Designing an antibody Fv against a bacterial HIT domain-containing protein

The binder covers a patch of this bacterial HIT domain-containing protein made mostly of loops, bordered by strands and the end of a helix. Prolines, a methionine and an isoleucine offer nonpolar surface, with acidic and basic side chains scattered among them.

Target sequence: MPYQYDDQNIFAKILRGEIPNQTVLETEHTLAFRDIAPKAPEHILVIPKGPYVALDHFCAEASDAEIVDFHRAVAEICKMIGAGPGDGGDGFRGITNAGENGVQEVPHYHLHILAGRPLGPMLLMR

The binder is an antibody Fv with a heavy chain domain, VH, and a light chain domain, VL.

Starting design: VH: QVQLQQSGPRLVRPSQTLSLTCAISGDSIDKNFAEWSWIRQSPSRGLEWLGRTLYDGEFYNKYAVSVESRITVNPDTSRNQFTLQLNSVTPEDTALYYCARLPTIALPSDDSFYWGQGTLVTVSS VL: QSALTQPASVSGSPGQSITISCTGTSSDGRRLNFVHWYQQHPDKAPKVLLYEVSKRASGVSSRFSGSKSGNTASLTISGLQAEDQADYHCQSFRSRSRLVFGGGTKLTVL

Here is the predicted structure of the unmutated complex.
């Protein structure tokens, strides 16, 4: 089945203003806000405002303007928190999950930006 | 209620090590994402952040560039305290020293900010 | 280590509004989205007034408000009162998770 966007997910509600969020940055096509259950000293979620379920859906179907805006927003977030190695930061990890094997919990494309300490191996050993 | 209680000598001779202790009550030093910081204040420099230890599974230290060759911040979970050691002091290290718990960027809230009472340390012969 | 510029002093009369600025360079200005403001009375430790630009700490009067525009964060005190006479400090972050304070502003209530 092609992607089907369900507008009842929590990020869709945040975008409509029905649920509050702690906004870090908002652009024409992108919203970035704090994760309410952070996994690192810095934990920011970056989402497109458009109805995209996962990274591959966004990349295939979003407009050029939306794609550029999203990636420019990511760059600005990294500068704001000082995590980018190019700005003398200690680095960050970007994580996005898709589908069951990715353990995606919210069916709206989102990128986690995690920083503020060493983040460990790419995956935990079993 | 969280309280930070400072202790340590008020007079230190040049070239010696300044050592201060901050004892924590009402919370644990190993609380995730809290920054346990040392800050000093002088008329010429205002408030100057010196460094911190931060717990997230382990303790992670960061220090201000101006003092990083001379400073150590040591957490002690068994005593629920953290210490400042500043080596090779000069009279320019004379200041009012504070310990503080400050938030990270992730989720600051009203209860993320606590300051100790301050300790005036004079460095002179 | 301070990269945040505050005026050294500001004064106002009771009932007036005053504004204290905190200005960073281009890179420090971006981090002012996370700025905190502290009030410090004589012989006391700093006490948080506002965190993250405009969020008031518990017990802080709505006379205190904050904003940010460009590379400048602002603390505004309306309906100035005698007890507002104090030092005011802004604080933000630098790269590598380091903190930075502004130089501080002494507010005198005339």
């Amino acid at each position: 089945m092609p992607y089907q966007y369900d507008d009842q997910n929590i990020f869709a509600k945040i975008l409509r203003g029905e649920i509050p969020n702690q906004t870090v940055l908002e652009t024409e096509h992108t919203l970035a806000f704090r994760d309410i259950a952070p996994k690192a000293p810095e934990h920011i979620l970056v989402i497109p405002k458009g109805p995209y379920v996962a990274l591959d859906h966004f990349c295939a179907e979003a407009s050029d303007a939306e794609i550029v805006d999203f990636h420019r927003a990511v760059a600005e977030i990294c500068k704001m928190i000082g995590a980018g190695p190019g700005d003398g930061g200690d680095g960050f990890r970007g994580i996005t999950n898709a589908g069951e094997n990715g353990v995606q919990e919210v069916p709206h494309y989102h990128l986690h930006i995690l920083a503020g300490r060493p983040l460990g191996p790419m995956l935990l050993m079993r | 209620q969280v309280q930070l209680q400072q202790s340590g000598p008020r007079l230190v001779r040049p070239s010696q090590t300044l050592s201060l202790t901050c004892a924590i009550s009402g919370d644990s030093i190993d609380k995730n994402f809290a920054e346990w910081s040392w800050i000093r204040q002088s008329p010429s420099r205002g408030l100057e952040w010196l460094g911190r230890t931060l717990y997230d599974g382990e303790f992670y230290n960061k220090y201000a560039v101006s003092v990083e060759s001379r400073i150590t911040v040591n957490p002690d979970t068994s005593r629920n305290q953290f210490t400042l050691q500043l080596n090779s002091v000069t009279p320019e290290d004379t200041a009012l020293y504070y310990c503080a718990r400050l938030p990270t960027i992730a989720l600051p809230s009203d209860d993320s900010f606590y300051w100790g009472q301050g300790t005036l340390v004079t460095v002179s012969s | 280590q301070s990269a945040l510029t505050q005026p050294a002093s500001v004064s106002g009369s009771p009932g007036q509004s005053i504004t204290i600025s905190c200005t960073g360079t281009s890179s420090d200005g971006r981090r002012l989205n996370f700025v905190h403001w502290y009030q410090q009375h004589p012989d006391k430790a700093p006490k948080v007034l506002l965190y993250e630009v405009s969020k008031r700490a518990s017990g802080v009067s709505s006379r205190f408000s904050g904003s940010k525009s460009g590379n400048t964060a602002s603390l505004t005190i309306s309906g100035l009162q005698a007890e507002d006479q104090a030092d005011y400090h802004c604080q933000s972050f630098r790269s590598r998770s380091r903190l930075v304070f502004g130089g501080g502003t002494k507010l005198t209530v005339l």

Every structure and outcome here is computed, and none comes from a binding measurement. Numbering runs sequentially along each chain and follows no antibody scheme. Binder residues carry the prefix VH or VL. Each trial is compared with the working design, the best variant so far, which at first is the starting design.

Trial 1 is VH p.Asp56Val in CDR-H2, where the aspartate lies against target Arg117 and forms a salt bridge with it. Does this substitution sacrifice binding strength?

Prediction: Yes, a great deal, and the working design stays as it is. The variant has no reliable modelled position on the target. Valine cannot pair with a positive charge, so losing the salt bridge is the likely cause.

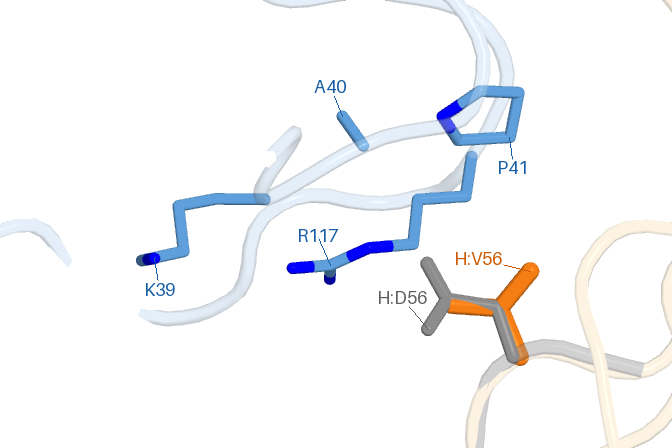
VH p.Asp56Val near target Pro41 and Arg117, with the old side chain in gray, the new one in orange and target residues in blue. Here and below, any dashes link polar atoms that lie close in one sampled model; the text goes by what most predictions agree on, which may be fewer bonds.

Trial 2 is VL p.Arg96Ile in CDR-L3. The arginine rests on target Gly88, Gly89 and Asp90 and pairs its charge with Asp90. Is isoleucine tolerated without loss of affinity?

Prediction: Yes, affinity is about unchanged, though the substitution is not carried forward. Isoleucine contacts target Glu42, Ile81, Ala115 and Gly116, and makes a backbone-to-backbone hydrogen bond with Ile81. Meanwhile VH Thr104 lets go of target Pro41, and VH Ala106 of target Pro38. Gains and losses appear to cancel.

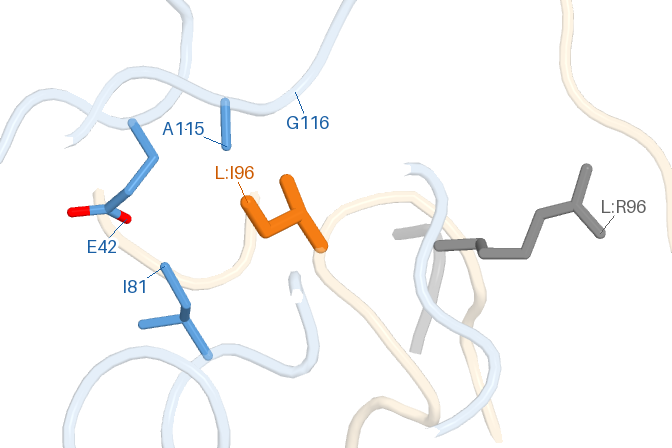
VL p.Arg96Ile among target Glu42, Ile81, Ala115 and Gly116, with the old binder laid onto the new pose.

Trial 3 is VH p.Phe33Ser in CDR-H1, where the ring covers target Pro38, Ala40 and Pro41. Could serine give the binder a tighter hold?

Prediction: No, a far looser hold, with no dependable bound structure. A small polar side chain is probably a poor cover for this nonpolar stretch of loop.

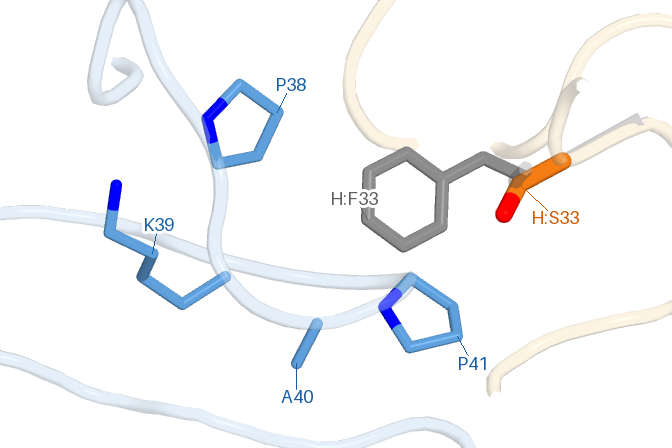
VH p.Phe33Ser overlaid on the earlier pose, beside target Pro38, Ala40 and Pro41.

Trial 4 combines VH p.Thr104Val, VL p.Arg30Thr and VL p.Phe34Asp. In CDR-H3, the threonine touches target Pro41 and hydrogen-bonds to its backbone. In CDR-L1, the arginine lies along target Glu76, Lys79 and Met80, forming a salt bridge with Glu76, while the phenylalanine meets target Val24, Arg34, Met80 and Ile81. With this variant, does the binder become less sticky toward the target?

Prediction: Yes, much less sticky, and its placement is uncertain. The substitutions remove a hydroxyl, a positive charge and an aromatic ring together, so this trial cannot assign the loss to any one of them.

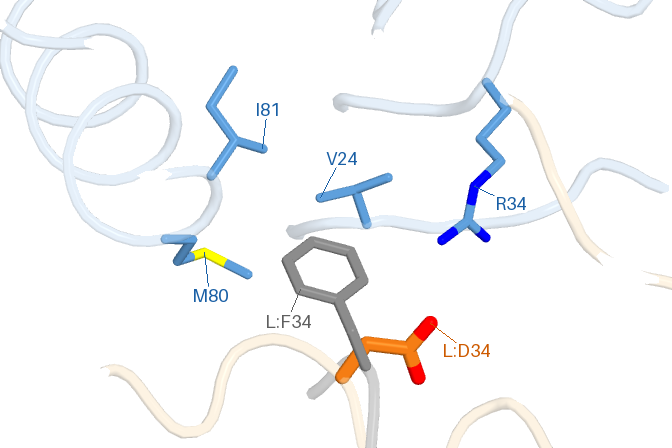
VL p.Phe34Asp overlaid on the earlier pose, with target Val24, Arg34, Met80 and Ile81.

Trial 5 is VH p.Pro108His, at a CDR-H3 proline that only grazes target Arg34. Does histidine cost binding strength?

Prediction: Yes, the cost is large, and no trustworthy complex emerges. So faint a contact does not explain the result, though there may be too little room for histidine's bulk.

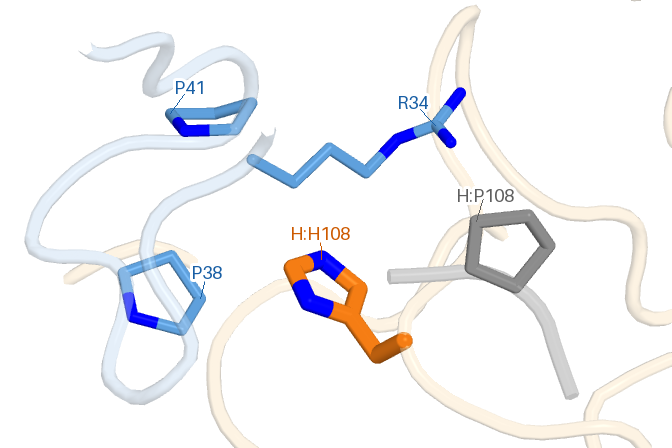
VH p.Pro108His overlaid on the earlier pose, near target Arg34, Pro38 and Pro41.

Trial 6 is VH p.Ala106Gly in CDR-H3. The alanine nestles against target Pro38 and Pro41, and its backbone hydrogen-bonds to that of Pro41. Is glycine tolerated without loss of affinity?

Prediction: No, much affinity is lost, and the binding mode is unresolved. Glycine removes the methyl group and frees the backbone, which may unsettle the loop just where it meets the target.

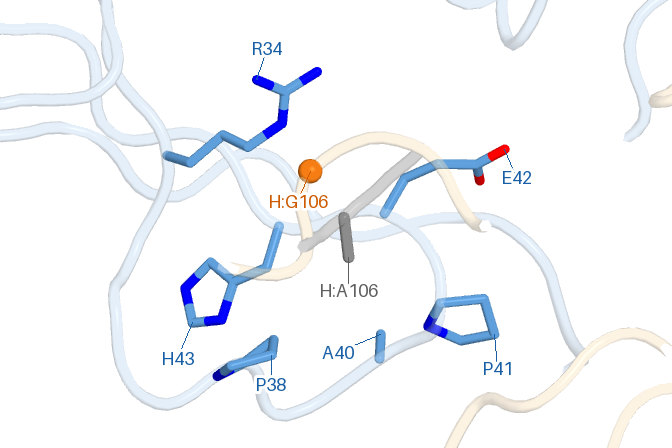
VH p.Ala106Gly overlaid on the earlier pose, with target Pro38, Pro41 and Glu42.

Trial 7 is VL p.Ser95Asp in CDR-L3, where the serine brushes target Gly82, Asp87, Gly88 and Gly89. Could aspartate tighten the hold?

Prediction: No, the hold is much looser, and the new contacts cannot be read with confidence. A plausible reason is repulsion between the added negative charge and target Asp87.

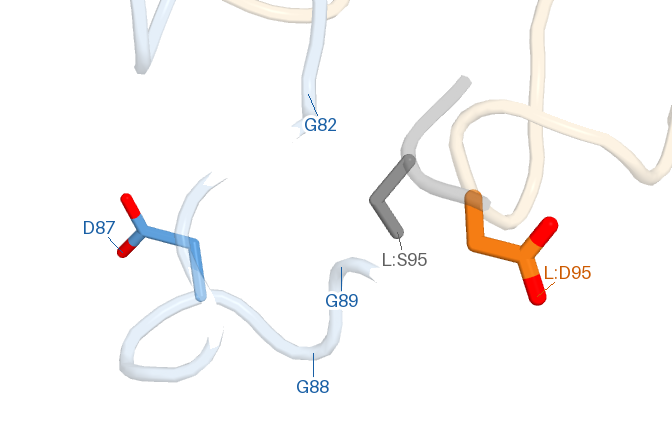
VL p.Ser95Asp beside target Gly82, Asp87, Gly88 and Gly89.

Trial 8 is VL p.Arg96Tyr, again replacing the arginine that lies on target Gly88 and Gly89 and pairs with Asp90. Does tyrosine make the binder less sticky?

Prediction: Yes, far less sticky, without a well-defined pose. Since isoleucine is tolerated here in the model, the missing salt bridge is unlikely to be the whole reason. The large, rigid ring may be unable to make the compensating contacts that isoleucine finds.

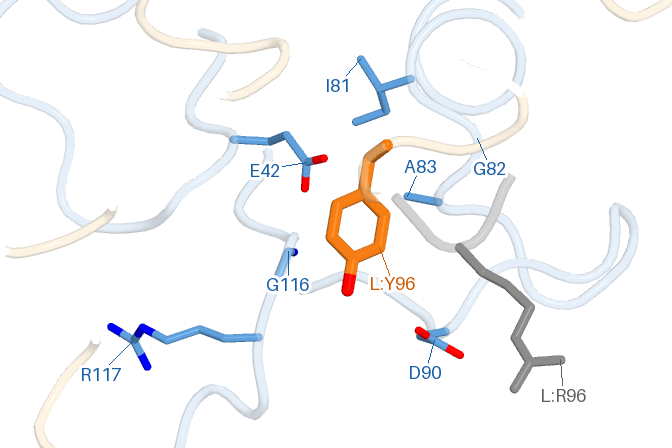
VL p.Arg96Tyr overlaid on the earlier pose, near target Glu42, Ile81, Asp90 and Arg117.

Trial 9 is VH p.Asp110Pro, at a CDR-H3 position with no consistent target contact. Does proline sacrifice binding strength?

Prediction: Yes, strength drops, though less steeply than in the earlier losses, and the bound arrangement is uncertain. Contacts offer no explanation, but proline may distort the loop's backbone. The starting design remains the working design.

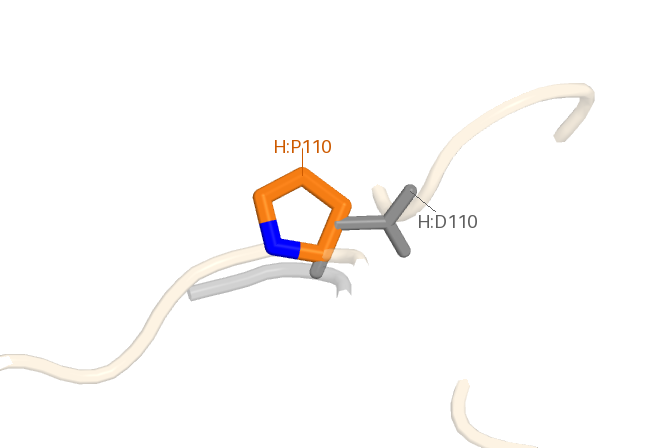
VH p.Asp110Pro, with no target residue close enough to be drawn.

Trial 10 is VH p.Ala106Ser, returning to the alanine that touches target Pro38 and Pro41 and bonds to the Pro41 backbone. Is serine tolerated without loss of affinity?

Prediction: Yes, and affinity even improves, so serine enters the working design. In place of the proline contacts, its side chain hydrogen-bonds to target Glu42, and its backbone to target Arg34 and Glu42. VH Ile105 switches its backbone hydrogen bond from target Arg34 to Glu42, while VH Leu107 leaves target Ile36 and VL Phe34 leaves target Arg34. Serine probably suits the site because it stays small, lacks glycine's floppiness and offers the carboxylate a hydrogen-bond donor.

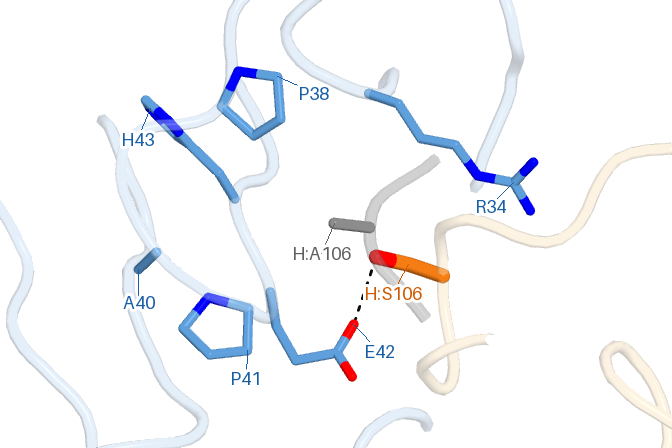
VH p.Ala106Ser with target Arg34, Pro38, Pro41 and Glu42.

Trial 11 is VL p.Phe34Asp on its own. In the working design, this ring sits against target Met80 and Ile81. Could aspartate give a tighter hold?

Prediction: No, a far looser one, with no convincing fit, so phenylalanine stays. Placing a charge against nonpolar side chains is probably costly. This substitution might have been enough to cause the loss in trial 4, although that does not show the other two to be harmless.

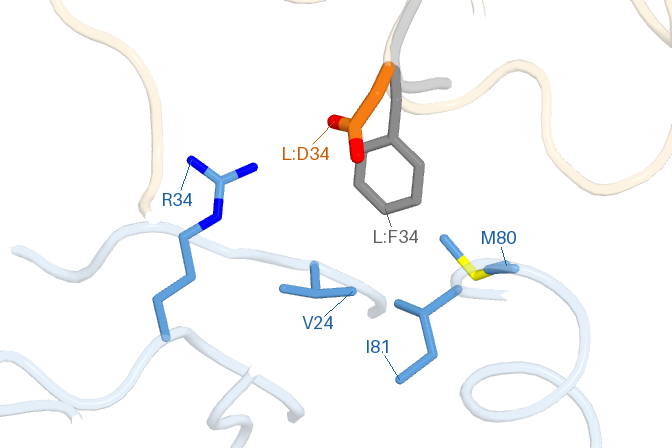
VL p.Phe34Asp overlaid on the earlier pose, facing target Val24, Arg34, Met80 and Ile81.

Trial 12 is VH p.Leu107Arg in CDR-H3, where the leucine leans on target Arg34 and Pro38. With arginine here, does the binder become less sticky?

Prediction: No, it becomes much stickier, and the substitution is carried forward. Arginine keeps both contacts and adds a hydrogen bond to the backbone of target Asp35. Elsewhere, VL Arg31 gains a salt bridge with target Asp87, VL Arg30 reaches target Leu25 and VL Ser95 settles on target Gly82, while some VL contacts with target Met80, Ile81 and Gly89 disappear. The long side chain seems to pack as leucine does while adding a polar tip. Together with the VL adjustments, this apparently outweighs the nearby positive charge of target Arg34.

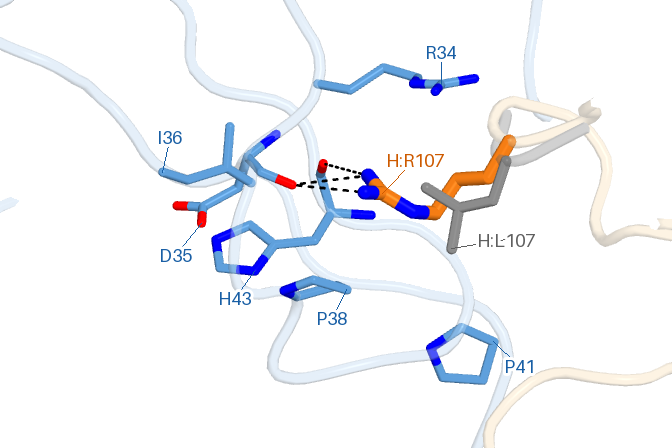
VH p.Leu107Arg with target Arg34, Asp35, Pro38 and His43.

Trial 13 is VH p.Asp56Ile. The aspartate still lies against target Arg117 in a salt bridge. Does isoleucine sacrifice binding strength?

Prediction: Yes, heavily, and the variant cannot be placed reliably, so aspartate stays. Valine and isoleucine fare alike, which suggests that nonpolar bulk cannot replace this charge pair.

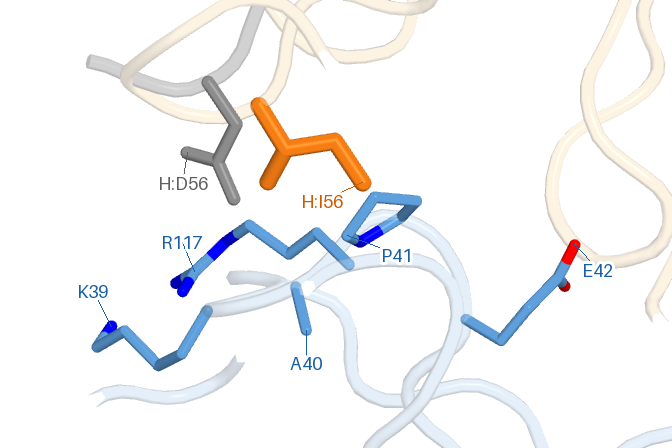
VH p.Asp56Ile overlaid on the earlier pose, near target Pro41 and Arg117.

Trial 14 is VH p.Thr104Asp, at the CDR-H3 threonine seen earlier touching target Pro41 and bonding to its backbone. Is aspartate tolerated without loss of affinity?

Prediction: No, affinity falls sharply and no clear pose remains, so threonine is kept. A charged aspartate cannot donate a hydrogen bond as threonine does, and nearby target Glu42 probably repels it.

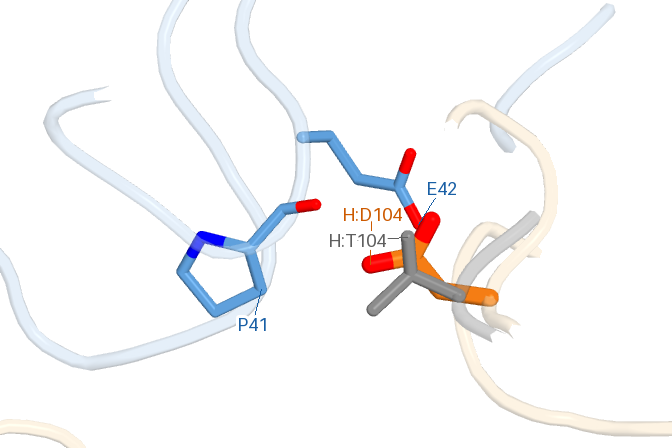
VH p.Thr104Asp overlaid on the earlier pose, beside target Pro41 and Glu42.

Trial 15 combines VH p.Phe33Pro, VH p.Glu35Tyr and VH p.Pro108Ala. In CDR-H1, the phenylalanine covers target Pro38, Ala40 and Pro41, and the glutamate sits near the like charge of target Glu42. In CDR-H3, the proline's backbone now hydrogen-bonds to target Arg34. Could these substitutions together give a tighter hold?

Prediction: Yes, a tighter hold, and all three join the working design. VH Pro33 keeps contact with target Pro41, VH Tyr35 just reaches target Glu42, and VH Ala108 preserves the backbone bond to target Arg34. VH Thr104 gains a hydrogen bond to target Glu42, and VH Asp56 now touches target Pro41. VL Arg30 trades target Leu25 for Lys79, while VL Arg31 leaves target Met80 and VL Phe34 leaves target Val24. Relief of repulsion at target Glu42 is a plausible contributor, but none of the three is tested alone, so the credit belongs to the set.

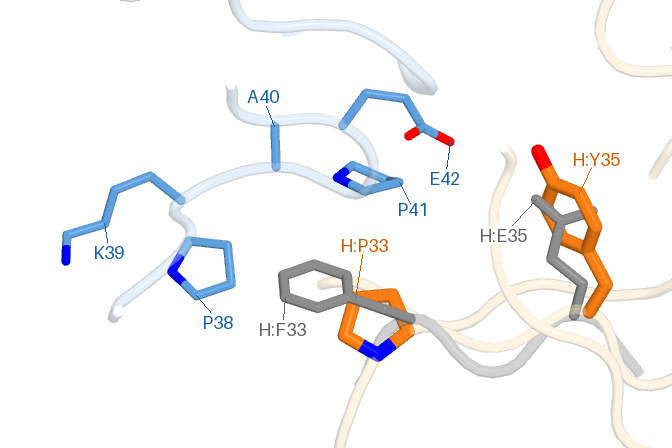
VH p.Phe33Pro and VH p.Glu35Tyr with target Pro38, Ala40, Pro41 and Glu42.

The best design overall carries p.Phe33Pro, p.Glu35Tyr, p.Ala106Ser, p.Leu107Arg and p.Pro108Ala, all in VH. It is predicted to bind far better than the starting design, and its interface is modelled with confidence.

Final design: VH: QVQLQQSGPRLVRPSQTLSLTCAISGDSIDKNPAYWSWIRQSPSRGLEWLGRTLYDGEFYNKYAVSVESRITVNPDTSRNQFTLQLNSVTPEDTALYYCARLPTISRASDDSFYWGQGTLVTVSS VL: QSALTQPASVSGSPGQSITISCTGTSSDGRRLNFVHWYQQHPDKAPKVLLYEVSKRASGVSSRFSGSKSGNTASLTISGLQAEDQADYHCQSFRSRSRLVFGGGTKLTVL

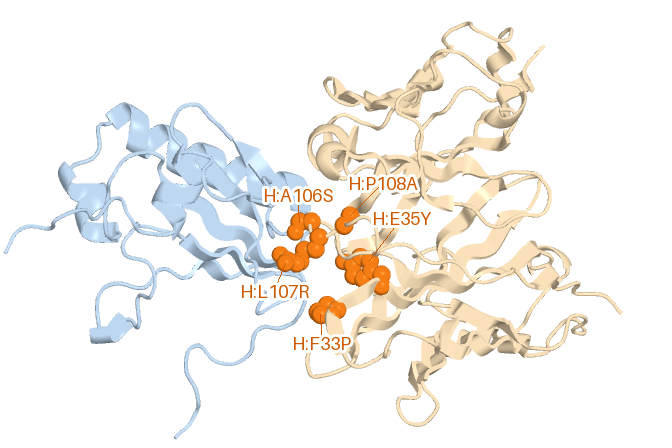
The whole final complex, with the target in pale blue, the binder in pale orange and side chains that differ from the start as orange spheres.

The predictions favor a CDR-H3 that hydrogen-bonds to the target from Arg34 to His43. That means threonine at VH 104 and serine at VH 106 as donors to target Glu42, with VH Ile105 against target Glu42 and Ile81. Arginine at VH 107 reaches the backbone of target Asp35 and His43, and a compact residue, proline or alanine, suits VH 108.

Around this core, they favor aspartate at VH 56 facing target Arg117, a nonpolar ring at VH 33 on target Pro41, and phenylalanine at VL 34 on target Met80 and Ile81. VL 96 accepts either arginine or isoleucine.

They disfavor aspartate at VH 104 or VL 95, close to target Glu42 and Asp87 respectively, and at VL 34, against the nonpolar patch. They also argue against branched nonpolar residues at VH 56, serine at VH 33, bulky aromatic rings at VH 108 or VL 96, and changes to backbone freedom from glycine at VH 106 or proline at VH 110.